A nanobody against a RelE family toxin

The target was a RelE family toxin from a type II toxin-antitoxin system of Sphingobacteriaceae, possibly a single domain of the protein. The site combined its N-terminal strand with neighbouring helices, and the binder was a 113-residue nanobody, numbered here sequentially rather than by an antibody scheme.

Target sequence: MNFEIEISEAFRKAAKSLAKKHPSFKKDLTEFLEILAEKPTSGTPLGGGLYKVRMSISSKGKGKSGGARVIICVIFKHGKILLADIYDKSDFDTVDEKRIIKNLRSEGFDI

Starting nanobody: EVQLVESGGGVVQPGGSLRLSCVASRIPLEAYNQAWYRQTPGNQRDWLATIFEFGIINYADSVKGRFTVSRDNAKNTVYLQMNSLRPEDTALYYCRDNHSGYWGQGTLVTVSS

Backbone model:
């Protein structure tokens, strides 16, 4: 099954910020999306259909933990992956899955 | 109001190529995501490819390597270049603005000898 990837407004805004900070970001996101489309559930389950997935940021220094984390919602019945959020791991990484789902619904996603 | 118009469909022999166009009015395509789909009678629309607002492109496995998406922001047009066409590519082809949900009317591609 081939998953269609769609982005939320929240993801879009966060990704713009990261793209300004990290020269490699567009290339890294491109590679991430190719992998994600093949293996949509390779991340850590958070409940409610949400997963936390690691993404490299190649232009960050070596030896530092991290890169980015991407929060996705996998909608198997529609063959769709919704990118809900992205953040630099070096920032605070508390994830409130109920708030993320509420925000996606307020953006009009049927989840 | 927003309008999406597909064109470029036609009859082509197996192994041939076609270039489809999707012209938008009242919406700047560069600000949003566009996707291509196709549909055969009695079936749901199949997703083919998405071009994101940053120029990142995601393809379905069934068309990867044969189809290429591009966008010309000056002409407010998204293209689907279809190469190495096969009879199973025969379908009605649609473009869609994924943010607003608008669809084009479709353009028919027939791959037949």
């Amino acid at each position: 099954m081939n998953f269609e990837i769609e982005i939320s407004e929240a993801f879009r805004k966060a990704a713009k910020s990261l793209a300004k900070k990290h020269p490699s970001f567009k290339k890294d996101l491109t590679e991430f999306l190719e992998i994600l489309a093949e293996k949509p559930t390779s991340g850590t389950p958070l409940g409610g259909g949400l997963y936390k997935v690691r993404m490299s940021i190649s232009s960050k220094g070596k030896g530092k933990s991290g890169g980015a984390r991407v929060i996705i919602c996998v909608i198997f019945k529609h063959g769709k992956i919704l990118l809900a959020d992205i953040y630099d791991k070096s920032d605070f990484d508390t994830v409130d899955e109920k708030r993320i789902i509420k925000n996606l619904r307020s953006e009009g996603f049927d989840i | 109001e927003v309008q999406l118009v597909e064109s470029g469909g036609g009859v082509v022999q197996p192994g041939g190529s076609l270039r489809l166009s999707c012209v938008a009015s009242r919406i700047p395509l560069e600000a949003y995501n566009q996707a291509w789909y196709r549909q055969t009678p009695g079936n749901q629309r199949d997703w083919l490819a998405t071009i994101f607002e940053f120029g990142i492109i995601n393809y379905a496995d069934s068309v990867k390597g044969r189809f290429t998406v591009s966008r010309d922001n000056a002409k407010n047009t998204v293209y689907l270049q279809m190469n190495s066409l096969r009879p199973e590519d025969t379908a009605l082809y649609y473009c869609r603005d994924n943010h607003s949900g608008y669809w084009g009317q479709g353009t028919l591609v027939t791959v037949s000898s």

All structures and outcomes were computed, not measured. At the start, the binder's framework residues Y37, W47 and D61 met the target's N2, F3 and E4, while CDR2 covered a hydrophobic patch including I5, I7, L29 and L33. Each trial modified the working design, the best so far, and was compared with it.

Trial 1 was N58A/N98Y. The binder's N58, in CDR2, had grazed the target's F3, I5 and A37, and N98, in CDR3, had grazed E6. We would expect weaker binding from this variant than from the working design. A58 packed against the target's L33 and Y98 against E6, so the contacts offered no obvious explanation.

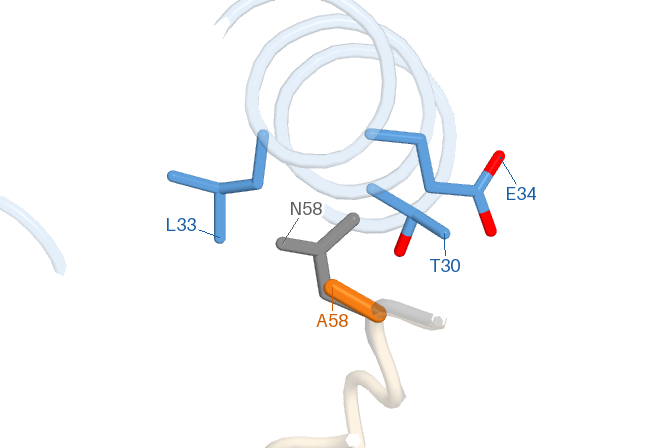
N58A near the target's T30, L33 and E34, with the old binder laid onto the new pose; old side chains are gray, new ones orange and target residues blue. In every panel, a dashed line is a polar contact in that particular model; some don't hold up in repeat predictions, and the text doesn't count them.

Trial 2, F52N, replaced the CDR2 ring that lay against the target's I5, I7 and L33. The variant was predicted to bind far less tightly, and could not be placed reliably on the target. A small amide was probably a poor cover for three aliphatic side chains.

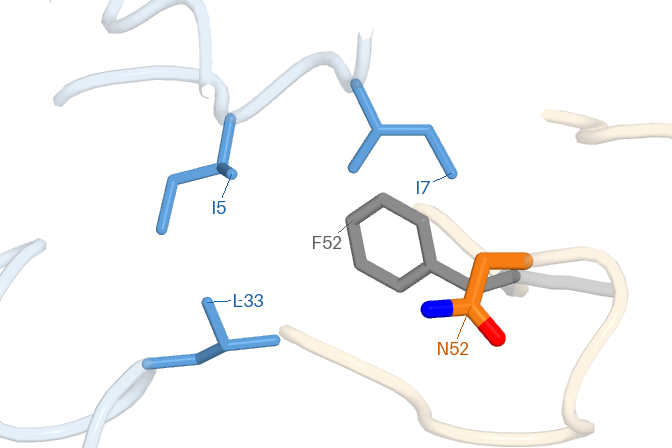
F52N laid onto the earlier pose, with the target's I5, I7 and L33.

Trial 3, F52L/I56A, changed that ring along with I56, which rested on the target's helical L29, T30 and L33. Predicted binding trailed that of the working design. L52 reached only I7, A56 lost L29, and backbone hydrogen bonds to the target's K26 and N2 disappeared. Together, the smaller side chains seemed to underfill the patch.

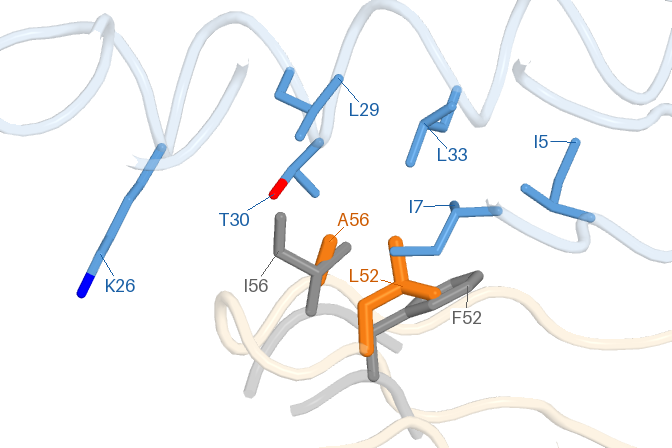
F52L/I56A with the target's I5, I7, L29, T30 and L33.

Trial 4, T50K, altered a CDR2 residue that only brushed the target's E4. We would expect binding on par with the working design's. K50 formed a salt bridge with E4 and a hydrogen bond to the I5 backbone, and the binder's N58 engaged F3 and I5. Losses may have cancelled those gains: the binder's Y37 stopped packing on E4, F54 left K16, and D61 lost its hydrogen bond to N2.

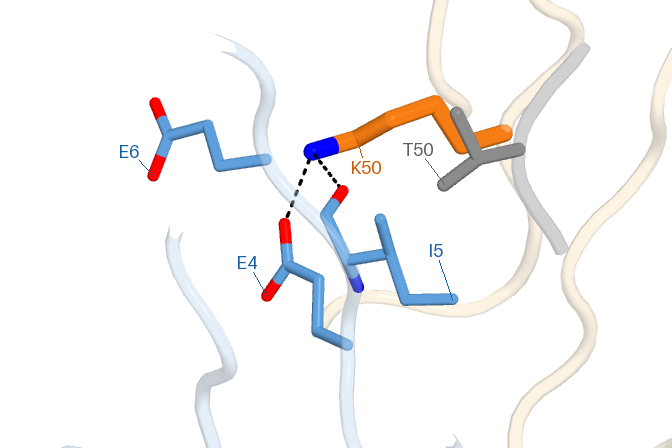
T50K beside the target's E4, I5 and E6.

Trial 5, E53R, reversed the charge of a CDR2 residue that packed on the target's R12 and formed a salt bridge with it. The variant was predicted to bind much less tightly, and no trustworthy pose emerged. Repulsion from R12, and perhaps nearby K16, was the likely cause.

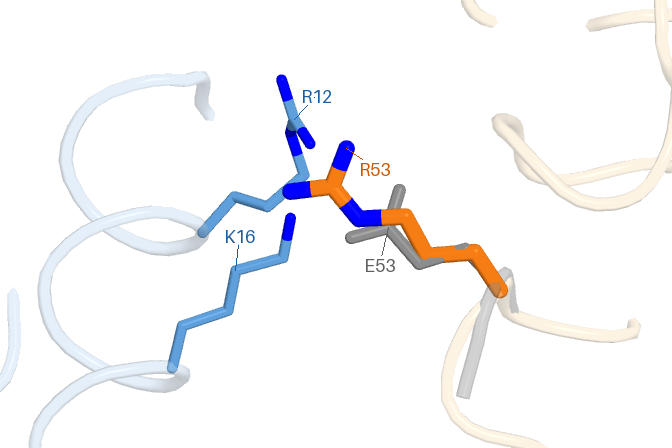
E53R laid onto the earlier pose, with the target's R12 and K16.

Trial 6, T50H/N58L, changed two residues in light contact with the target, T50 at E4 and N58 at F3, I5 and A37. Computed binding fell short of the working design's. H50 hydrogen-bonded to the I5 backbone and L58 packed on I5 and L33, but the binder's W47 lost F3. The new side chains may have disturbed the framework's seating, though neither could be blamed individually.

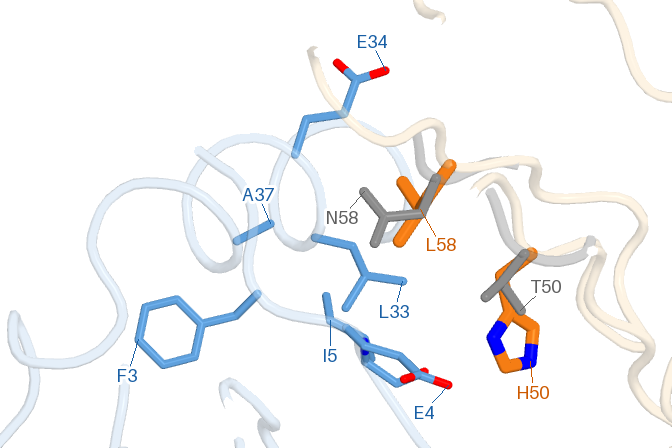
T50H/N58L with the target's F3, E4, I5 and L33.

Trial 7 was I56P/G101D. The binder's I56 had packed on the target's L29, T30 and L33, while G101 in CDR3 had no consistent contact. We would expect far weaker binding, and the pose was uncertain. Proline could have distorted CDR2 and sacrificed its packing, but losing the flexible glycine might also have mattered.

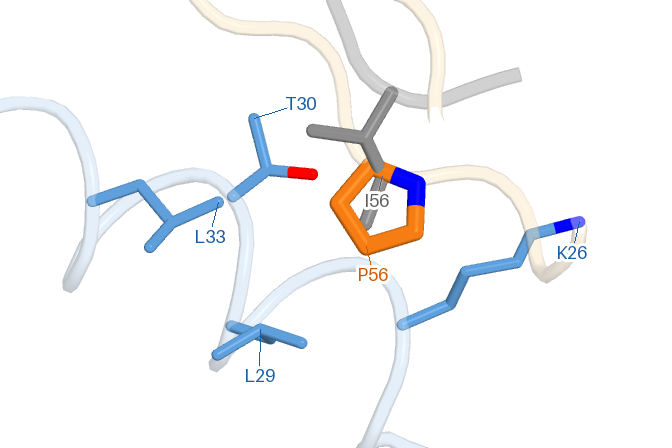
I56P with the target's K26, L29, T30 and L33.

Trial 8, F52D, returned to the ring over the target's I5, I7 and L33. This variant was predicted to bind far less tightly and had no dependable pose. As with asparagine, the hydrophobic cover was presumably lost, here with the added cost of burying a charge.

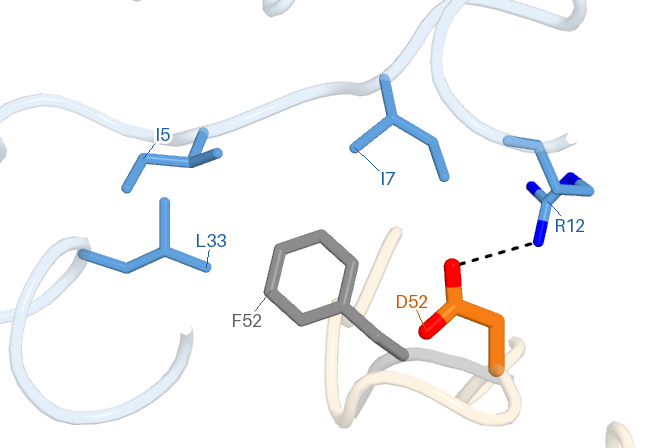
F52D with the target's I5, I7, R12 and L33.

Trial 9, E53I/N58S, replaced the binder's salt-bridge partner for R12 and the asparagine skimming the target's F3, I5 and A37. Predicted binding resembled that of the working design. I53 packed on I7 and R12, while S58 made no lasting contact. The binder's F54 traded its backbone hydrogen bond to K26 for packing on A19, F25 and K26. The salt bridge thus looked dispensable, perhaps because packing compensated.

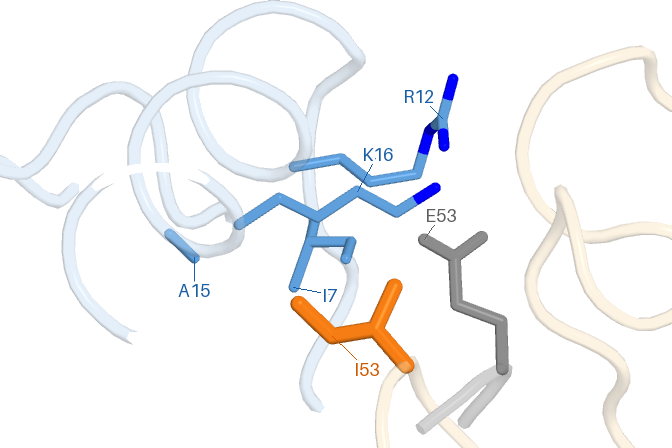
E53I with the target's I7, R12, A15 and K16.

Trial 10, E53D/Y59N, shortened the acid paired with the target's R12 and replaced a CDR2 tyrosine that grazed N2. We would expect essentially unchanged binding. D53 kept the packing and salt bridge, N59 made a backbone hydrogen bond to N2, and the binder's F54 lost K16. Either acid apparently could reach the flexible arginine.

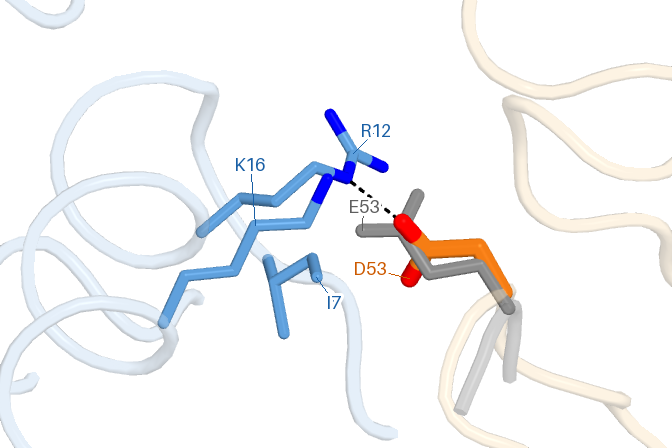
E53D with the target's I7, R12 and K16.

Trial 11, N33K, changed a CDR1 residue that just touched the target's I7. The variant was predicted to bind much less tightly, with no reliable placement. A long, charged side chain may have found too little room against the strand.

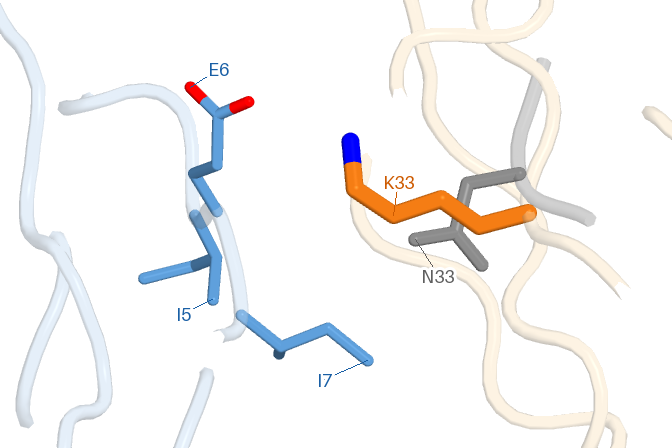
N33K beside the target's I5, E6 and I7.

Trial 12, N58R, altered only the asparagine that lightly touched the target's F3, I5 and A37. Predicted binding surpassed that of the working design, and the substitution was kept. R58 hydrogen-bonded to the F3 backbone and packed on I5. Elsewhere, the binder's N98 settled on E6, F54 lost K16, and R96 approached the like-charged K80. Arginine probably suited this spot because its aliphatic stem could lie on hydrophobic surface while its tip bonded to the backbone.

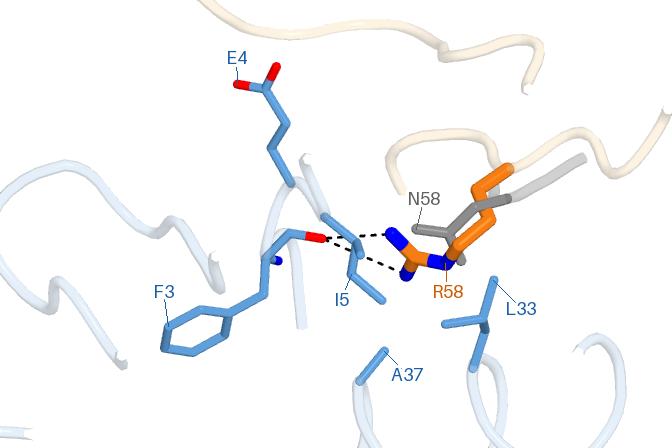
N58R with the target's F3, E4, I5, L33 and A37.

Trial 13, N33W, was made on the new working design, where the binder's N33 packed on the target's I7. We would expect weaker binding. W33 packed on both E6 and I7, but the binder's N98 lost E6, suggesting that the indole crowded out its neighbour.

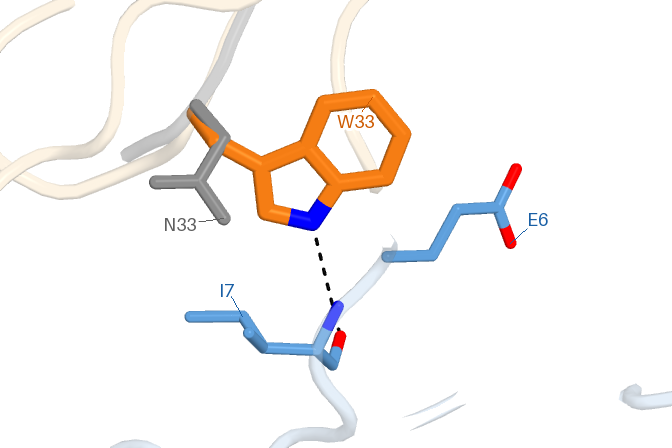
N33W against the target's E6 and I7.

Trial 14 was F54L/N98Q. The binder's F54, in CDR2, now packed on the target's A15 and L29, and N98 on E6. The variant was predicted to bind more tightly and became the working design. L54 packed on F25 and made a backbone hydrogen bond to K26, Q98 stayed on E6, and the binder's E53 gained a salt bridge with K16. Leucine may have let CDR2 sit better against the helices, although the two substitutions were not separated.

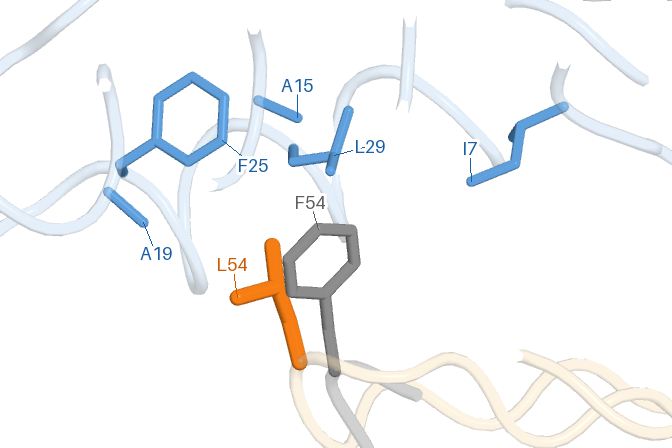
F54L with the target's A15, A19, F25 and L29.

Trial 15, N33Y/Y59R, replaced the asparagine on the target's I7 and the tyrosine that brushed N2. Modelled binding trailed that of the working design. Y33 packed on E6 and I7 and hydrogen-bonded to the I7 backbone, while R59 found no stable partner. The binder's A31 and Q98 gained hydrogen bonds to R12 and E4, respectively, but F52 lost L33 and Q98 stopped packing on E6. Bulk at position 33 again seemed to displace neighbours, though Y59R may have contributed.

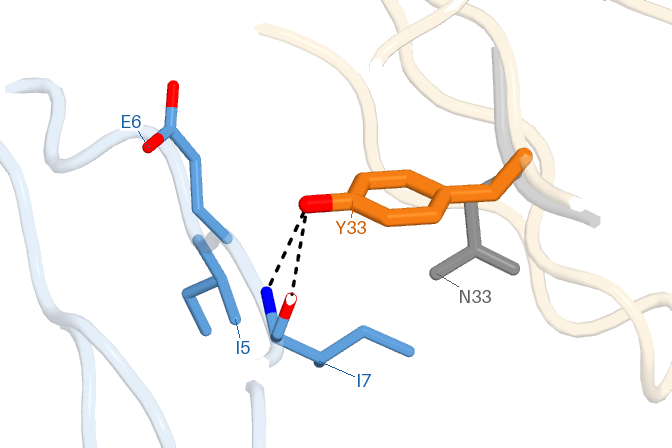
N33Y beside the target's I5, E6 and I7.

Trial 16, N33A/F52Y, changed two residues on the target's I7, with F52 also covering I5 and L33. We would expect stronger binding, and both substitutions were carried forward. Y52 kept packing on I7 and L33 and hydrogen-bonded to the I5 backbone. A33 made no regular contact, and the binder's Q98 gained a hydrogen bond to the I7 backbone, while E53 lost its salt bridge with K16. Plausibly, tyrosine added a polar anchor to the ring and alanine left room for Q98, but neither was tested alone.

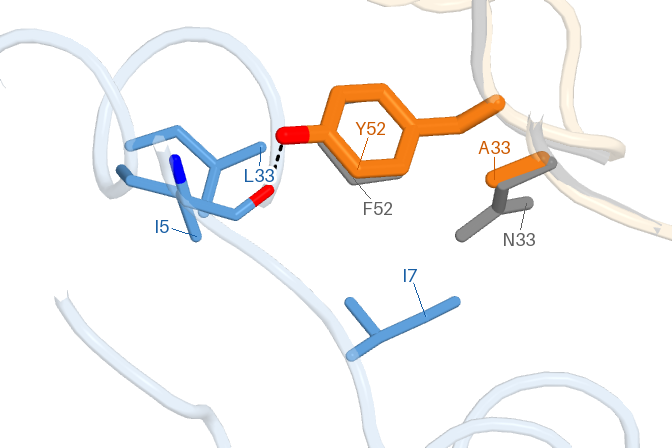
N33A/F52Y with the target's I5, I7 and L33.

Trial 17 was T50S/Y59N. The binder's T50 only grazed the target's E4, and Y59 no longer had a persistent contact. The variant was predicted to bind less tightly. S50 still grazed E4 and N59 remained unengaged, but the binder's Y52 lost L33. The effect was perhaps indirect, through the support of CDR2.

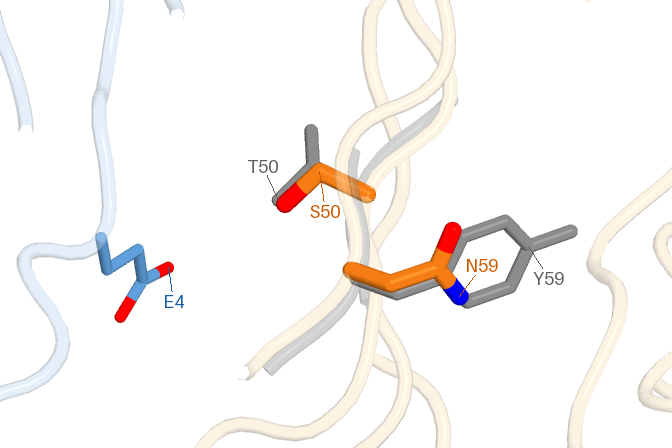
T50S/Y59N with the target's E4.

The best design overall was therefore that of trial 16, carrying N33A/F52Y/F54L/N58R/N98Q. It was predicted to bind far more strongly than the starting nanobody, with a confidently modelled interface.

Final sequence: EVQLVESGGGVVQPGGSLRLSCVASRIPLEAYAQAWYRQTPGNQRDWLATIYELGIIRYADSVKGRFTVSRDNAKNTVYLQMNSLRPEDTALYYCRDQHSGYWGQGTLVTVSS

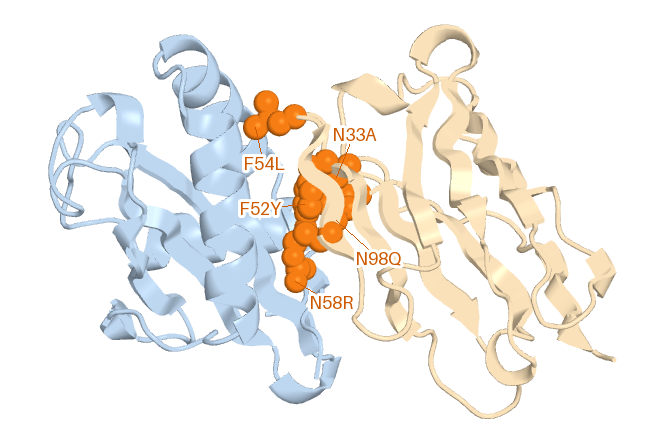
The final complex, with the target pale blue, the binder pale orange and side chains that differ from the start as orange spheres.

For this target, the predictions favored a CDR2 that covered the hydrophobic patch and hydrogen-bonded to the strand backbone. That meant an aromatic ring at binder position 52 over the target's I7 and L33, with tyrosine also bonding to I5, and aliphatic residues at 54 and 56 against F25, K26, L29 and T30. Arginine at 58 was the one gain isolated by a single substitution; in the final model it bonded to the F3 backbone, packed on I5 and L33, and formed a salt bridge with E34. Along the strand, the binder's Y37, W47 and D61 held the target's N2 to E4, its R96 and Q98 engaged E6 and I7, and its H99 bonded to E9 just beyond. Position 53 accepted an acid or isoleucine beside the target's R12, and position 33 did best when small. The predictions argued against small polar residues at 52, a positive charge at 53, long or bulky side chains at 33 and, less certainly, alanine or proline at 56. New contacts that came at the expense of existing packing were often no gain.